# Side-chain replacements in an antibody Fv against an actinomycete carrier domain-containing protein

The target was a carrier domain-containing protein from Actinomycetes.

Target sequence: MSPHPDNADTTHTENNSTEPTTGTAAVVAAIWCELFGVPRVGPHDDFFALGGHSMLGVRMASRLRAELGLRVPVRTILENPTLQDLSQLLDEALQPTPDPVGD

Starting Fv, numbered sequentially along each chain: VH: EVQLVQSGAEVKKPGESLKISCKGSGYDFTKAYVGWVRQMPGKGLEWMGIIYPGDSSTRYSPSFQGQVTISADKSISTAYLQWSSLKASDTAMYYCARGGVRKKRFGVLFYWGQGTLVTVSS VL: QSVLTQPPSVSGAPGQRVTISCTGSSSNIGAGNFVHWYQQLPGTAPKLLIYGNYITMSGVPDRFSGSKSGTSASLAITGLQSEDEADYYCQSKDSSLNVGVFGGGTKLTVL

Folding the sequences together gives this model.
């Protein structure tokens, strides 16, 4: 059982108009919470440590295409398994003008 | 919508100076790199250099270091490529492109301008 | 000479699969740096197809895919169509030069 640090601080970020990555991280986190049945995930949580495997990787890729419009093969998820690393990679591909509420 | 609109074609003589422009819109100009790419007639793409308009820092490929100047005016969301003395071998298409937003991933070029043709001949 | 090596040309018939190779070195692809792929249709600006080795950009058909192994990368196009006729470039970062580097380009001809 991975300990979720219930009282661990969310990464402190001044998520204002200057930080375009928060929307993408929120989308990925929501997908992971749904896939793994957990109430929250942190930036250093690992897809495999949460119980991820290749079939969940396929579901993850399908959700990322639906939510973000990018075709992200399972290989990319496997090679960038932390929430932070995957979110940062995807956010850069999406950043013309982030809408922090929209997807 | 991200757009990069470049200044029009130029016909110049060797020894003249030139400054071409690239105006970005549809994104925060200060938060993404702008890259410049040369394509000589019938040839491939050459990565020239980048600027981060937020702090004006630049990085040049070795073959362009000292040959051109990359600059930006963030108040009008415009990047520039400049020569102090053109040579005939500078005849080429020049593209600007909005690069990445991360220091680790500079070099990728997500959205491209339409190009500026520079012809240098006597 | 380009830092990344591509074949100058490849060809295929409609419906076939073609691959375009991109060979680098330990200072770029072999250093773990991403490979990106661009398509340049005749008379147009290049367009980013593949970001970060594998990610297909929005609006790019599913028949395009990227792969990477060791010091090399590859662009695959399945179900080849006449509109795929273009020049294709790979790109990476070179860690020793600390700049972006392109491959020499590959002209794809659809027969």
């Amino acid at each position: 059982m991975s300990p979720h640090p219930d009282n661990a601080d969310t990464t402190h970020t001044e998520n204002n108009s200057t930080e375009p990555t928060t929307g993408t991280a929120a989308v990925v986190a929501a997908i992971w919470c749904e896939l793994f049945g957990v109430p929250r995930v942190g930036p250093h949580d690992d897809f495999f440590a949460l119980g991820g495997h290749s079939m969940l990787g396929v579901r993850m890729a399908s959700r990322l295409r639906a939510e973000l419009g990018l075709r992200v093969p399972v290989r990319t998820i496997l090679e960038n398994p932390t929430l932070q690393d995957l979110s940062q990679l995807l956010d850069e591909a999406l950043q013309p003008t982030p809408d922090p509420v929209g997807d | 919508e991200v757009q990069l609109v470049q200044s029009g074609a130029e016909v110049k003589k060797p020894g003249e100076s030139l400054k071409i422009s690239c105006k970005g819109s549809g994104y925060d100009f200060t938060k993404a790199y702008v890259g410049w790419v040369r394509q000589m007639p019938g040839k491939g793409l050459e990565w020239m250099g980048i600027i981060y308009p937020g702090d004006s820092s630049t990085r040049y490929s070795p073959s362009f270091q000292g040959q051109v100047t990359i600059s930006a005016d963030k108040s009008i969301s415009t990047a520039y490529l400049q020569w102090s003395s053109l040579k005939a071998s500078d005849t080429a298409m020049y593209y600007c492109a909005r690069g990445g937003v991360r220091k680790k991933r500079f070099g990728v070029l997500f959205y491209w301008g339409q190009g500026t043709l520079v012809t240098v001949s006597s | 000479q380009s830092v990344l090596t591509q074949p100058p040309s490849v060809s295929g018939a409609p419906g076939q699969r073609v691959t375009i190779s991109c060979t680098g070195s330990s200072s770029n692809i072999g250093a773990g740096n991403f490979v990106h792929w661009y398509q340049q249709l005749p008379g147009t600006a290049p367009k980013l197809l593949i970001y970060g080795n594998y990610i297909t950009m929005s609006g790019v058909p599913d028949r395009f895919s990227g792969s990477k192994s060791g010091t090399s990368a590859s662009l695959a196009i399945t179900g080849l169509q006449s509109e795929d006729e273009a020049d294709y470039y790979c790109q990476s970062k070179d860690s020793s030069l600390n700049v972006g580097v392109f491959g020499g380009g590959t002209k794809l001809t659809v027969l």

All structures and binding outcomes described here were predicted by computation, and none was measured in an experiment.

## Light-chain T56E

The first mutant, light-chain T56E in CDR-L2, was predicted to be neutral relative to the starting design, which served as the reference. Thr56 had hydrogen-bonded to target Arg71 through both backbone and side chain. Glutamate kept the backbone pairing and formed a salt bridge, while light-chain Phe64 lost its backbone hydrogen bond to the same arginine. The exchange apparently brought no net gain, and Thr56 stayed.

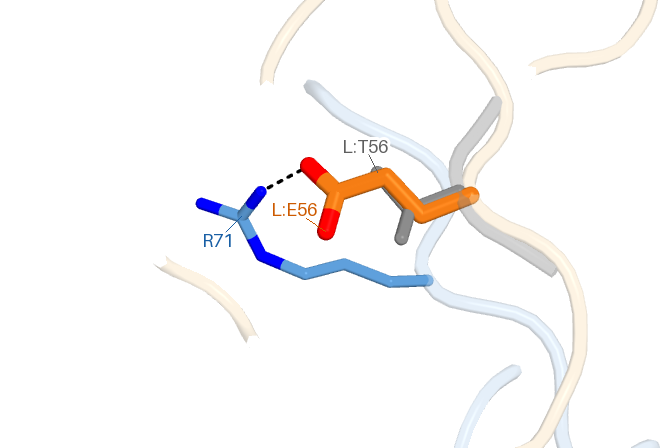
Light-chain T56E beside target Arg71, with the old binder laid onto the new pose, the old side chain in gray, the new one in orange and the target residue in blue. The close-ups each come from a single predicted structure, whose polar contacts are dashed; the text goes by what most predictions agree on, which may be fewer bonds.

## Light-chain Y51N

Computed binding went down sharply with the light-chain framework replacement Y51N. Tyr51 had rested against target Leu89 and Ala93 and hydrogen-bonded to the Leu89 backbone. The mutant could not be placed reliably on the target. Asparagine can form hydrogen bonds too, but it was probably too short to reach that backbone or cover the nonpolar surface of the helix.

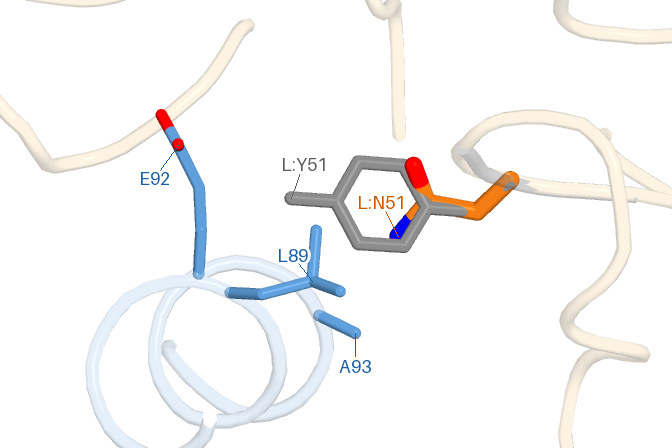
Light-chain Y51N laid onto the earlier design's pose, with target Leu89, Glu92 and Ala93.

## Light-chain F34W

Light-chain F34W, in CDR-L1, ranked far below the reference. Phe34 had lain against target Leu89, whereas the tryptophan mutant gave no dependable binding geometry. Since both side chains are aromatic, the likeliest difficulty was the size or shape of the indole, although there were no new contacts to confirm this.

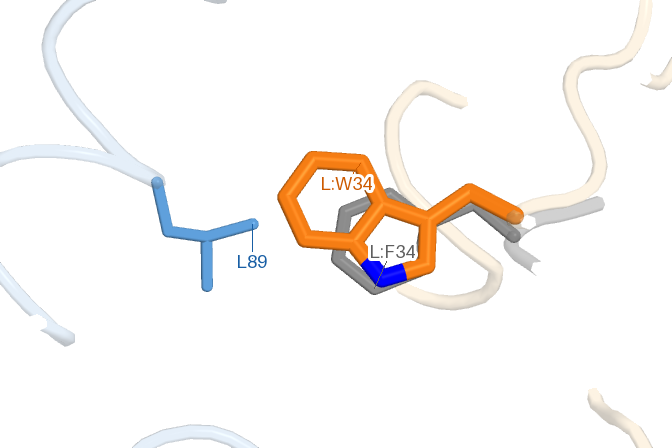
Light-chain F34W next to target Leu89.

## Heavy-chain R105F

Heavy-chain R105F, in CDR-H3, outperformed the reference in silico by a wide margin. Arg105 had lain along target Glu92 and formed a salt bridge with it. Phenylalanine gave up the charge pair but stayed against Glu92 and also reached target Leu89, which suggested that covering the leucine was worth more than the salt bridge.

The Fv also shifted on the target. Heavy-chain Asp28 gained a backbone pairing with target Pro96 and contact with Pro98, and heavy-chain Lys31 met Pro96. Light-chain Phe34 and Tyr54 lost touch with target Leu89 and Thr76, respectively, and light-chain Asp62 lost its backbone hydrogen bond to target Arg71. This mutant became the reference.

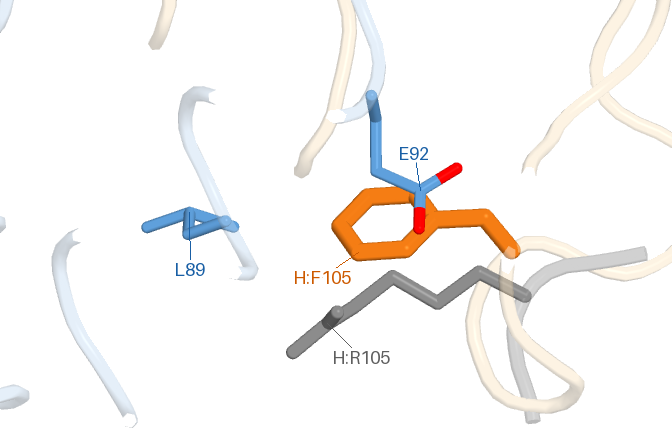
Heavy-chain R105F with target Leu89 and Glu92, the old binder laid onto the new pose.

## Light-chain I55L

The CDR-L2 replacement light-chain I55L was predicted to destabilize the complex severely. In the new reference, Ile55 sat against target Thr76 and Leu89, but with leucine no convincing complex emerged. The two isomers are similarly hydrophobic and differ in where they branch, so the site seemed to depend on the particular shape of isoleucine.

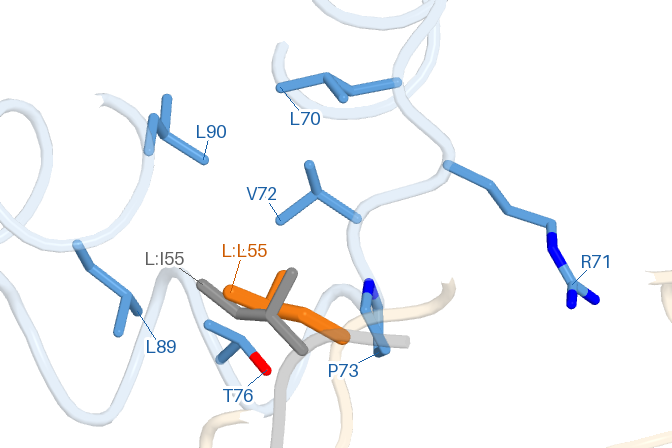
Light-chain I55L among target Leu70, Arg71, Val72, Pro73, Thr76, Leu89 and Leu90.

## Heavy-chain K31S

Computed binding hardly changed with heavy-chain K31S in CDR-H1. Lys31 had touched target Pro96 and formed a salt bridge with Asp99, while serine made no persistent contact. The Fv moved, and heavy-chain Asp28 lost its hold on target Pro96 and Pro98. These interactions with the target's C-terminal tail therefore appeared to add little. The reference kept Lys31.

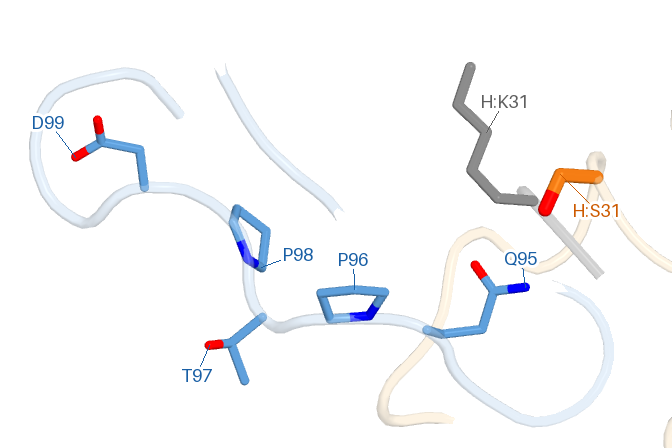
Heavy-chain K31S alongside the target stretch from Gln95 to Asp99.

## Heavy-chain F110D

Heavy-chain F110D, in CDR-H3, was predicted to be strongly deleterious. The Phe110 ring had covered target Glu92 and Ala93, and the aspartate mutant had no trustworthy placement. The replacement removed a broad nonpolar surface and would have put a negative charge near Glu92. Either effect could have contributed to the loss.

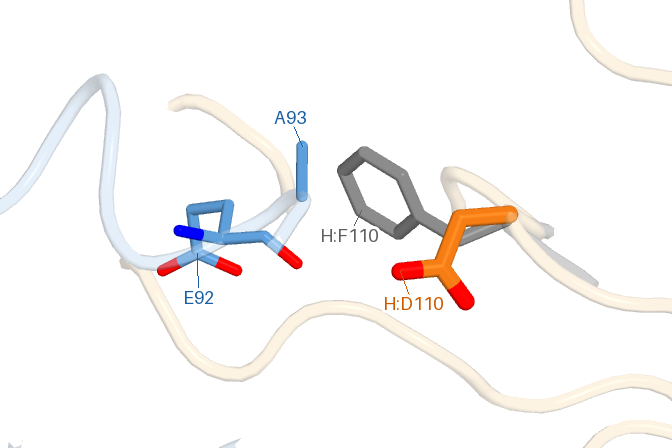
Heavy-chain F110D laid onto the earlier design's pose, with target Glu92 and Ala93.

## Light-chain N98R

Light-chain N98R, in CDR-L3, ranked level with the reference and was not carried forward. Asn98 had touched target Ala8 and hydrogen-bonded to its backbone, whereas arginine only grazed target Asp9. Heavy-chain Phe106 picked up a contact with Asp9, heavy-chain Tyr27 and Asp28 let go of target Pro96, and Asp28 also left Pro98. Contacts near either end of the target seemed easy to trade, perhaps because those segments are flexible.

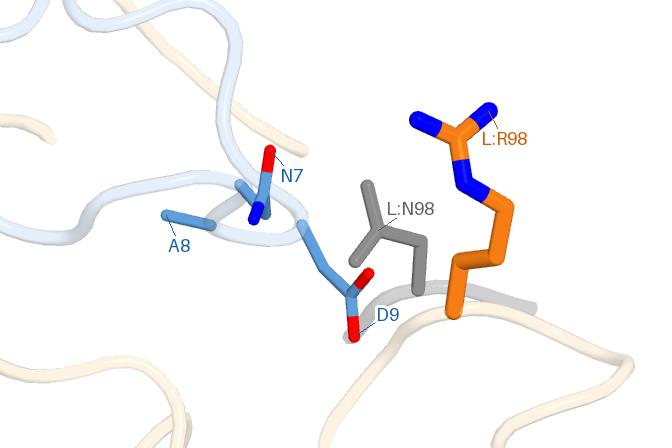
Light-chain N98R near target Asn7, Ala8 and Asp9.

## Heavy-chain F110H

The heavy-chain F110H mutant underperformed the reference in silico. Histidine still met target Ala93 and reached Gln95, but it hydrogen-bonded to the backbone of Glu92 where phenylalanine had lain against that residue. As the Fv shifted, heavy-chain Arg98, Arg102 and Lys104 gained contacts, while heavy-chain Tyr27, Asp28 and Lys31 lost theirs with target Pro96. Keeping a ring apparently did less harm than introducing aspartate, but the added polar interactions did not seem to make up for the nonpolar face of Phe110.

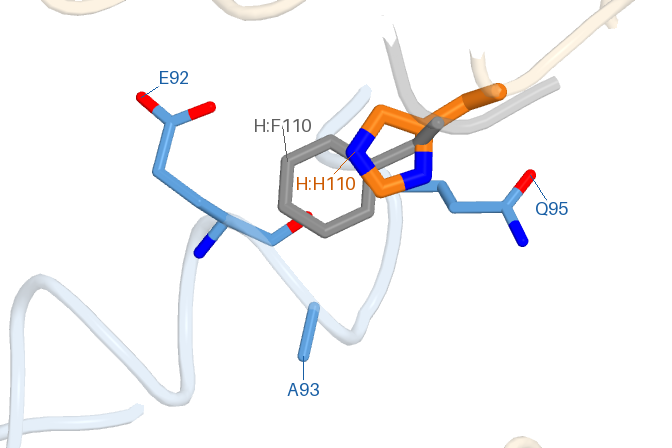
Heavy-chain F110H with target Glu92, Ala93 and Gln95.

## Light-chain Y51R

With light-chain Y51R, computed binding fell steeply. Tyr51 in the reference touched target Ala93 and hydrogen-bonded to the Leu89 backbone, and the arginine mutant settled into no reliable orientation. Arginine has the length that asparagine lacked, so reach alone was evidently insufficient. Together, the two mutants pointed to a need for a rigid, uncharged ring that holds a hydroxyl against the target helix.

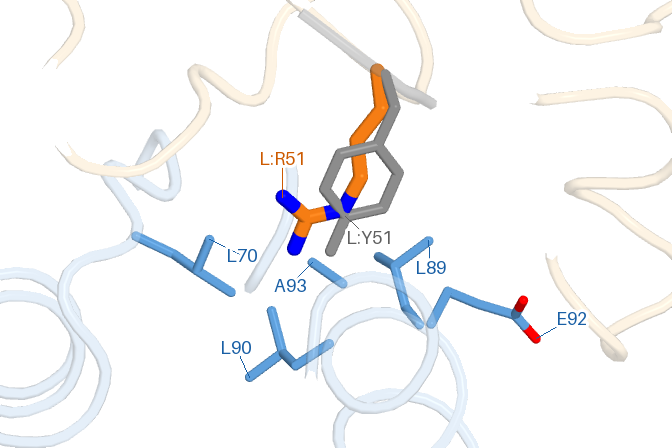
Light-chain Y51R laid onto the earlier design's pose, with target Leu70, Leu89, Leu90, Glu92 and Ala93.

## Light-chain M57L

Light-chain M57L, in CDR-L2, was predicted to be beneficial. Met57 had rested on target Ala93, whereas leucine only brushed Gly69, Leu70 and Ala93, so its own contacts did not explain the gain. Elsewhere, heavy-chain Arg98 and Tyr111 gained hydrogen bonds to target Gln95, and light-chain Tyr54 exchanged a hydrogen bond to target Arg75 for one to Glu79. The shorter side chain may have let the surrounding interface settle more favorably. This mutant, carrying both heavy-chain Phe105 and light-chain Leu57, became the reference.

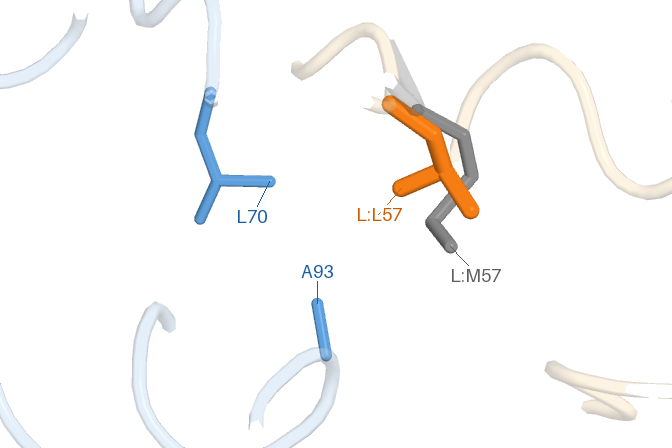
Light-chain M57L with target Leu70 and Ala93.

## Heavy-chain F105I

Heavy-chain F105I ranked much lower than the updated reference. Phe105 had spanned target Leu89 and Glu92, but isoleucine met only Glu92. The Fv repositioned, with heavy-chain Val2 sliding from target Gln95 to Pro96 and heavy-chain Asp28 losing its backbone pairing with Pro96, among other exchanges. Hydrophobicity alone appeared insufficient here, probably because the shorter, beta-branched side chain could not reach Leu89.

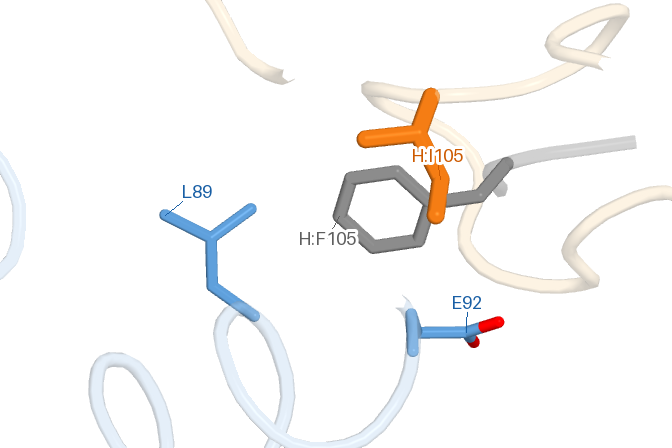
Heavy-chain F105I beside target Leu89 and Glu92.

## Heavy-chain V101R

The CDR-H3 replacement heavy-chain V101R left computed binding about where it had been. Val101 had touched target Glu92 and Pro96 and used its backbone to hydrogen-bond to Glu92. Arginine preserved that bond, added a salt bridge to target Asp91 and hydrogen-bonded to the backbones of Asp91 and Leu94. Heavy-chain Tyr27 and Asp28, however, lost contacts with the target's tail. Those losses, or the cost of ordering and desolvating an arginine, may have offset the gains. Val101 was retained.

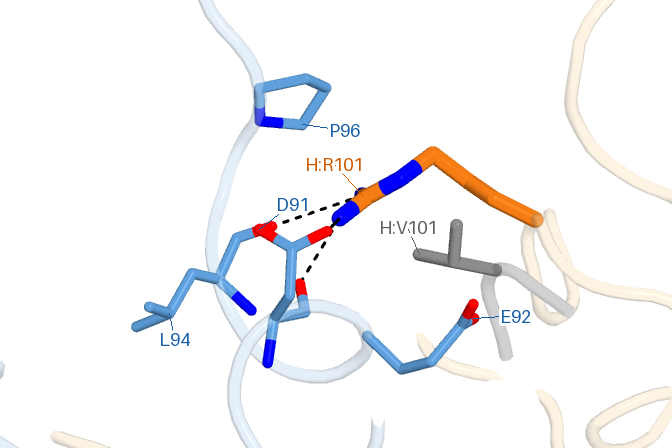
Heavy-chain V101R with target Asp91, Glu92, Leu94 and Pro96.

## Heavy-chain F105K

Heavy-chain F105K was predicted to destabilize the complex greatly. Where phenylalanine had covered target Leu89 and Glu92, lysine yielded no credible bound arrangement. It could in principle have paired with Glu92, but the original arginine had done so and still ranked far below phenylalanine. A flexible, positively charged side chain seemed a poor partner for the neighboring leucine.

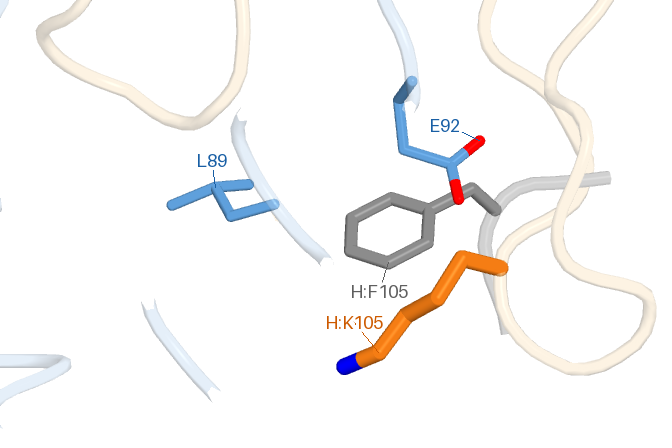
Heavy-chain F105K laid onto the earlier design's pose, with target Leu89 and Glu92.

## Heavy-chain F105L

Computed binding went down with heavy-chain F105L. Like phenylalanine, leucine contacted both target Leu89 and Glu92, which may explain why it cost less than isoleucine. The Fv nevertheless shifted, so that heavy-chain Val2 and Tyr27 left target Gln95 and heavy-chain Asp28 lost its backbone bond to target Pro96. Leucine probably offered suitable chemistry without the broad, flat surface of the ring.

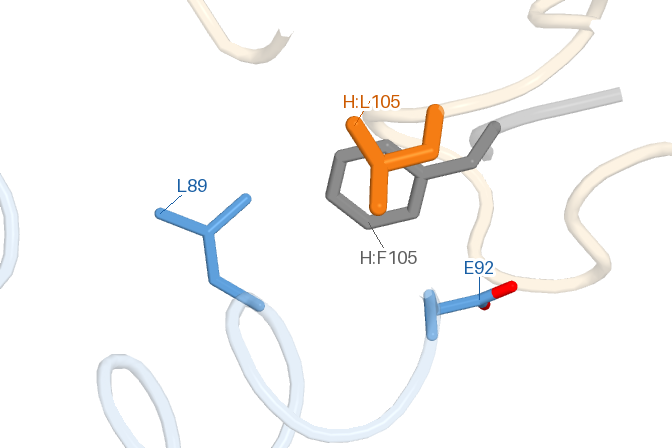
Heavy-chain F105L next to target Leu89 and Glu92.

## Light-chain T56N

Light-chain T56N performed on a par with the reference in silico and was not adopted. Asparagine reproduced threonine's backbone and side-chain hydrogen bonds to target Arg71. Nearby, light-chain Ser58 lost its backbone pairing with target Gly69, and light-chain Asp62 lost its salt bridge to Arg71, at no evident cost. As with glutamate, the tolerance was consistent with position 56 acting mainly through its backbone.

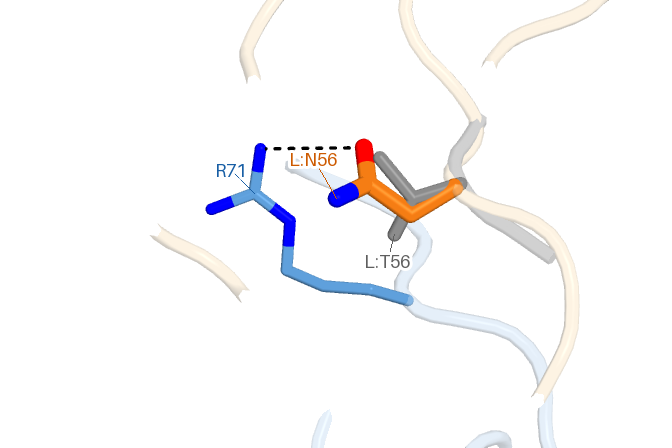
Light-chain T56N with target Arg71, the old binder laid onto the new pose.

## Heavy-chain F105H

The heavy-chain F105H mutant badly underperformed the reference in silico. No well-defined complex was obtained, so nothing could be compared with the contacts of Phe105 on target Leu89 and Glu92. Histidine is flat and aromatic, but smaller and much more polar. That it fared worse than leucine suggested that nonpolar character mattered more here than aromaticity itself.

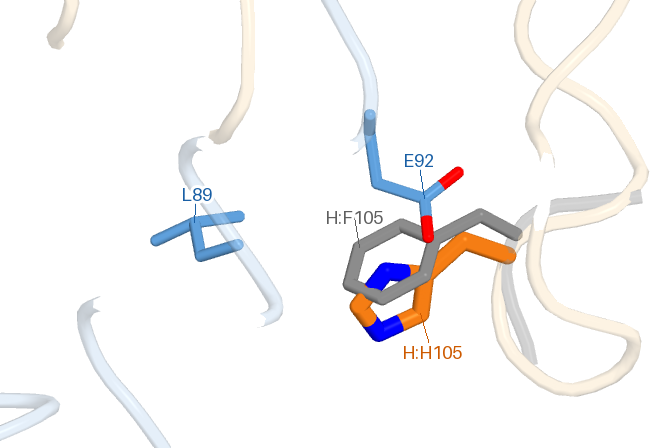
Heavy-chain F105H laid onto the earlier design's pose, with target Leu89 and Glu92.

## Heavy-chain Y111Q

Heavy-chain Y111Q, at the end of CDR-H3, was predicted to be highly deleterious. Tyr111 had lain against target Gln95 and hydrogen-bonded both to it and to the Ala93 backbone. Glutamine made only glancing contact with Ala93. The Fv shifted, and heavy-chain Tyr27 and Asp28 lost contacts along target Gln95 to Thr97. The flexible amide probably could not match the reach and rigidity of tyrosine where the target helix ends.

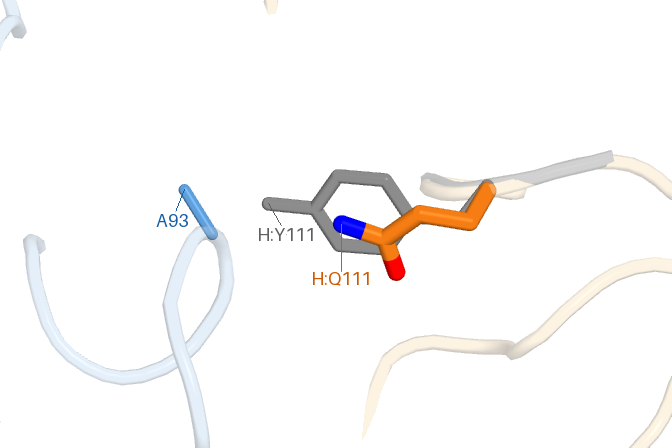
Heavy-chain Y111Q with target Ala93, the old binder laid onto the new pose.

## The design carrying heavy-chain R105F and light-chain M57L

The best design of the series combined heavy-chain R105F with light-chain M57L, and it ranked far above the starting Fv in predicted binding.

Final sequence: VH: EVQLVQSGAEVKKPGESLKISCKGSGYDFTKAYVGWVRQMPGKGLEWMGIIYPGDSSTRYSPSFQGQVTISADKSISTAYLQWSSLKASDTAMYYCARGGVRKKFFGVLFYWGQGTLVTVSS VL: QSVLTQPPSVSGAPGQRVTISCTGSSSNIGAGNFVHWYQQLPGTAPKLLIYGNYITLSGVPDRFSGSKSGTSASLAITGLQSEDEADYYCQSKDSSLNVGVFGGGTKLTVL

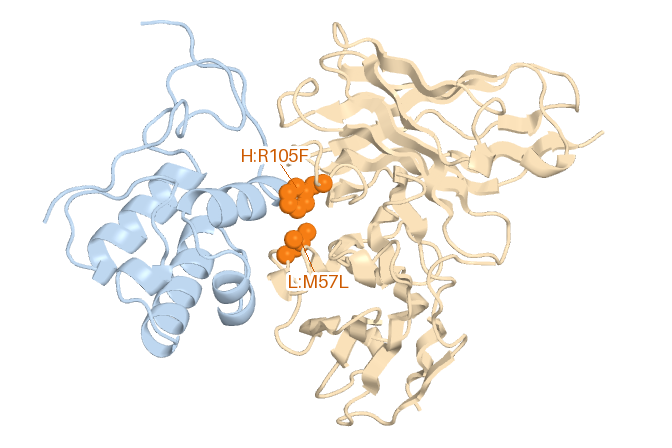
The whole final complex, with the target in pale blue, the Fv in pale orange and the changed side chains, heavy-chain Phe105 and light-chain Leu57, as orange spheres.

## What the predictions favored against this target

The modelled interface centered on the target helix bearing Leu89, Glu92 and Ala93, and the predictions favored covering it with aromatic and nonpolar side chains despite its acidic residues. Phenylalanine was preferred at heavy-chain positions 105 and 110. Tyrosine was preferred at light-chain 51 and heavy-chain 111, where it combined ring contact with hydrogen bonding to the target backbone. Around target Leu89, shape also appeared to matter, since light-chain Phe34 and Ile55 did not tolerate the close relatives tried. At light-chain 57, leucine ranked above methionine despite making little direct contact.

Polar contacts were more negotiable. Light-chain 56 accepted threonine, glutamate or asparagine, each keeping the backbone pairing with target Arg71. Adding a salt bridge there or at heavy-chain 101 brought no predicted benefit, and altering contacts with the target's tails through heavy-chain 31 or light-chain 98 made little difference.

The predictions argued against charged or smaller polar residues at the aromatic positions on the helix, against smaller aliphatic residues at heavy-chain 105, and against assuming that a conservative replacement beside target Leu89 would be harmless.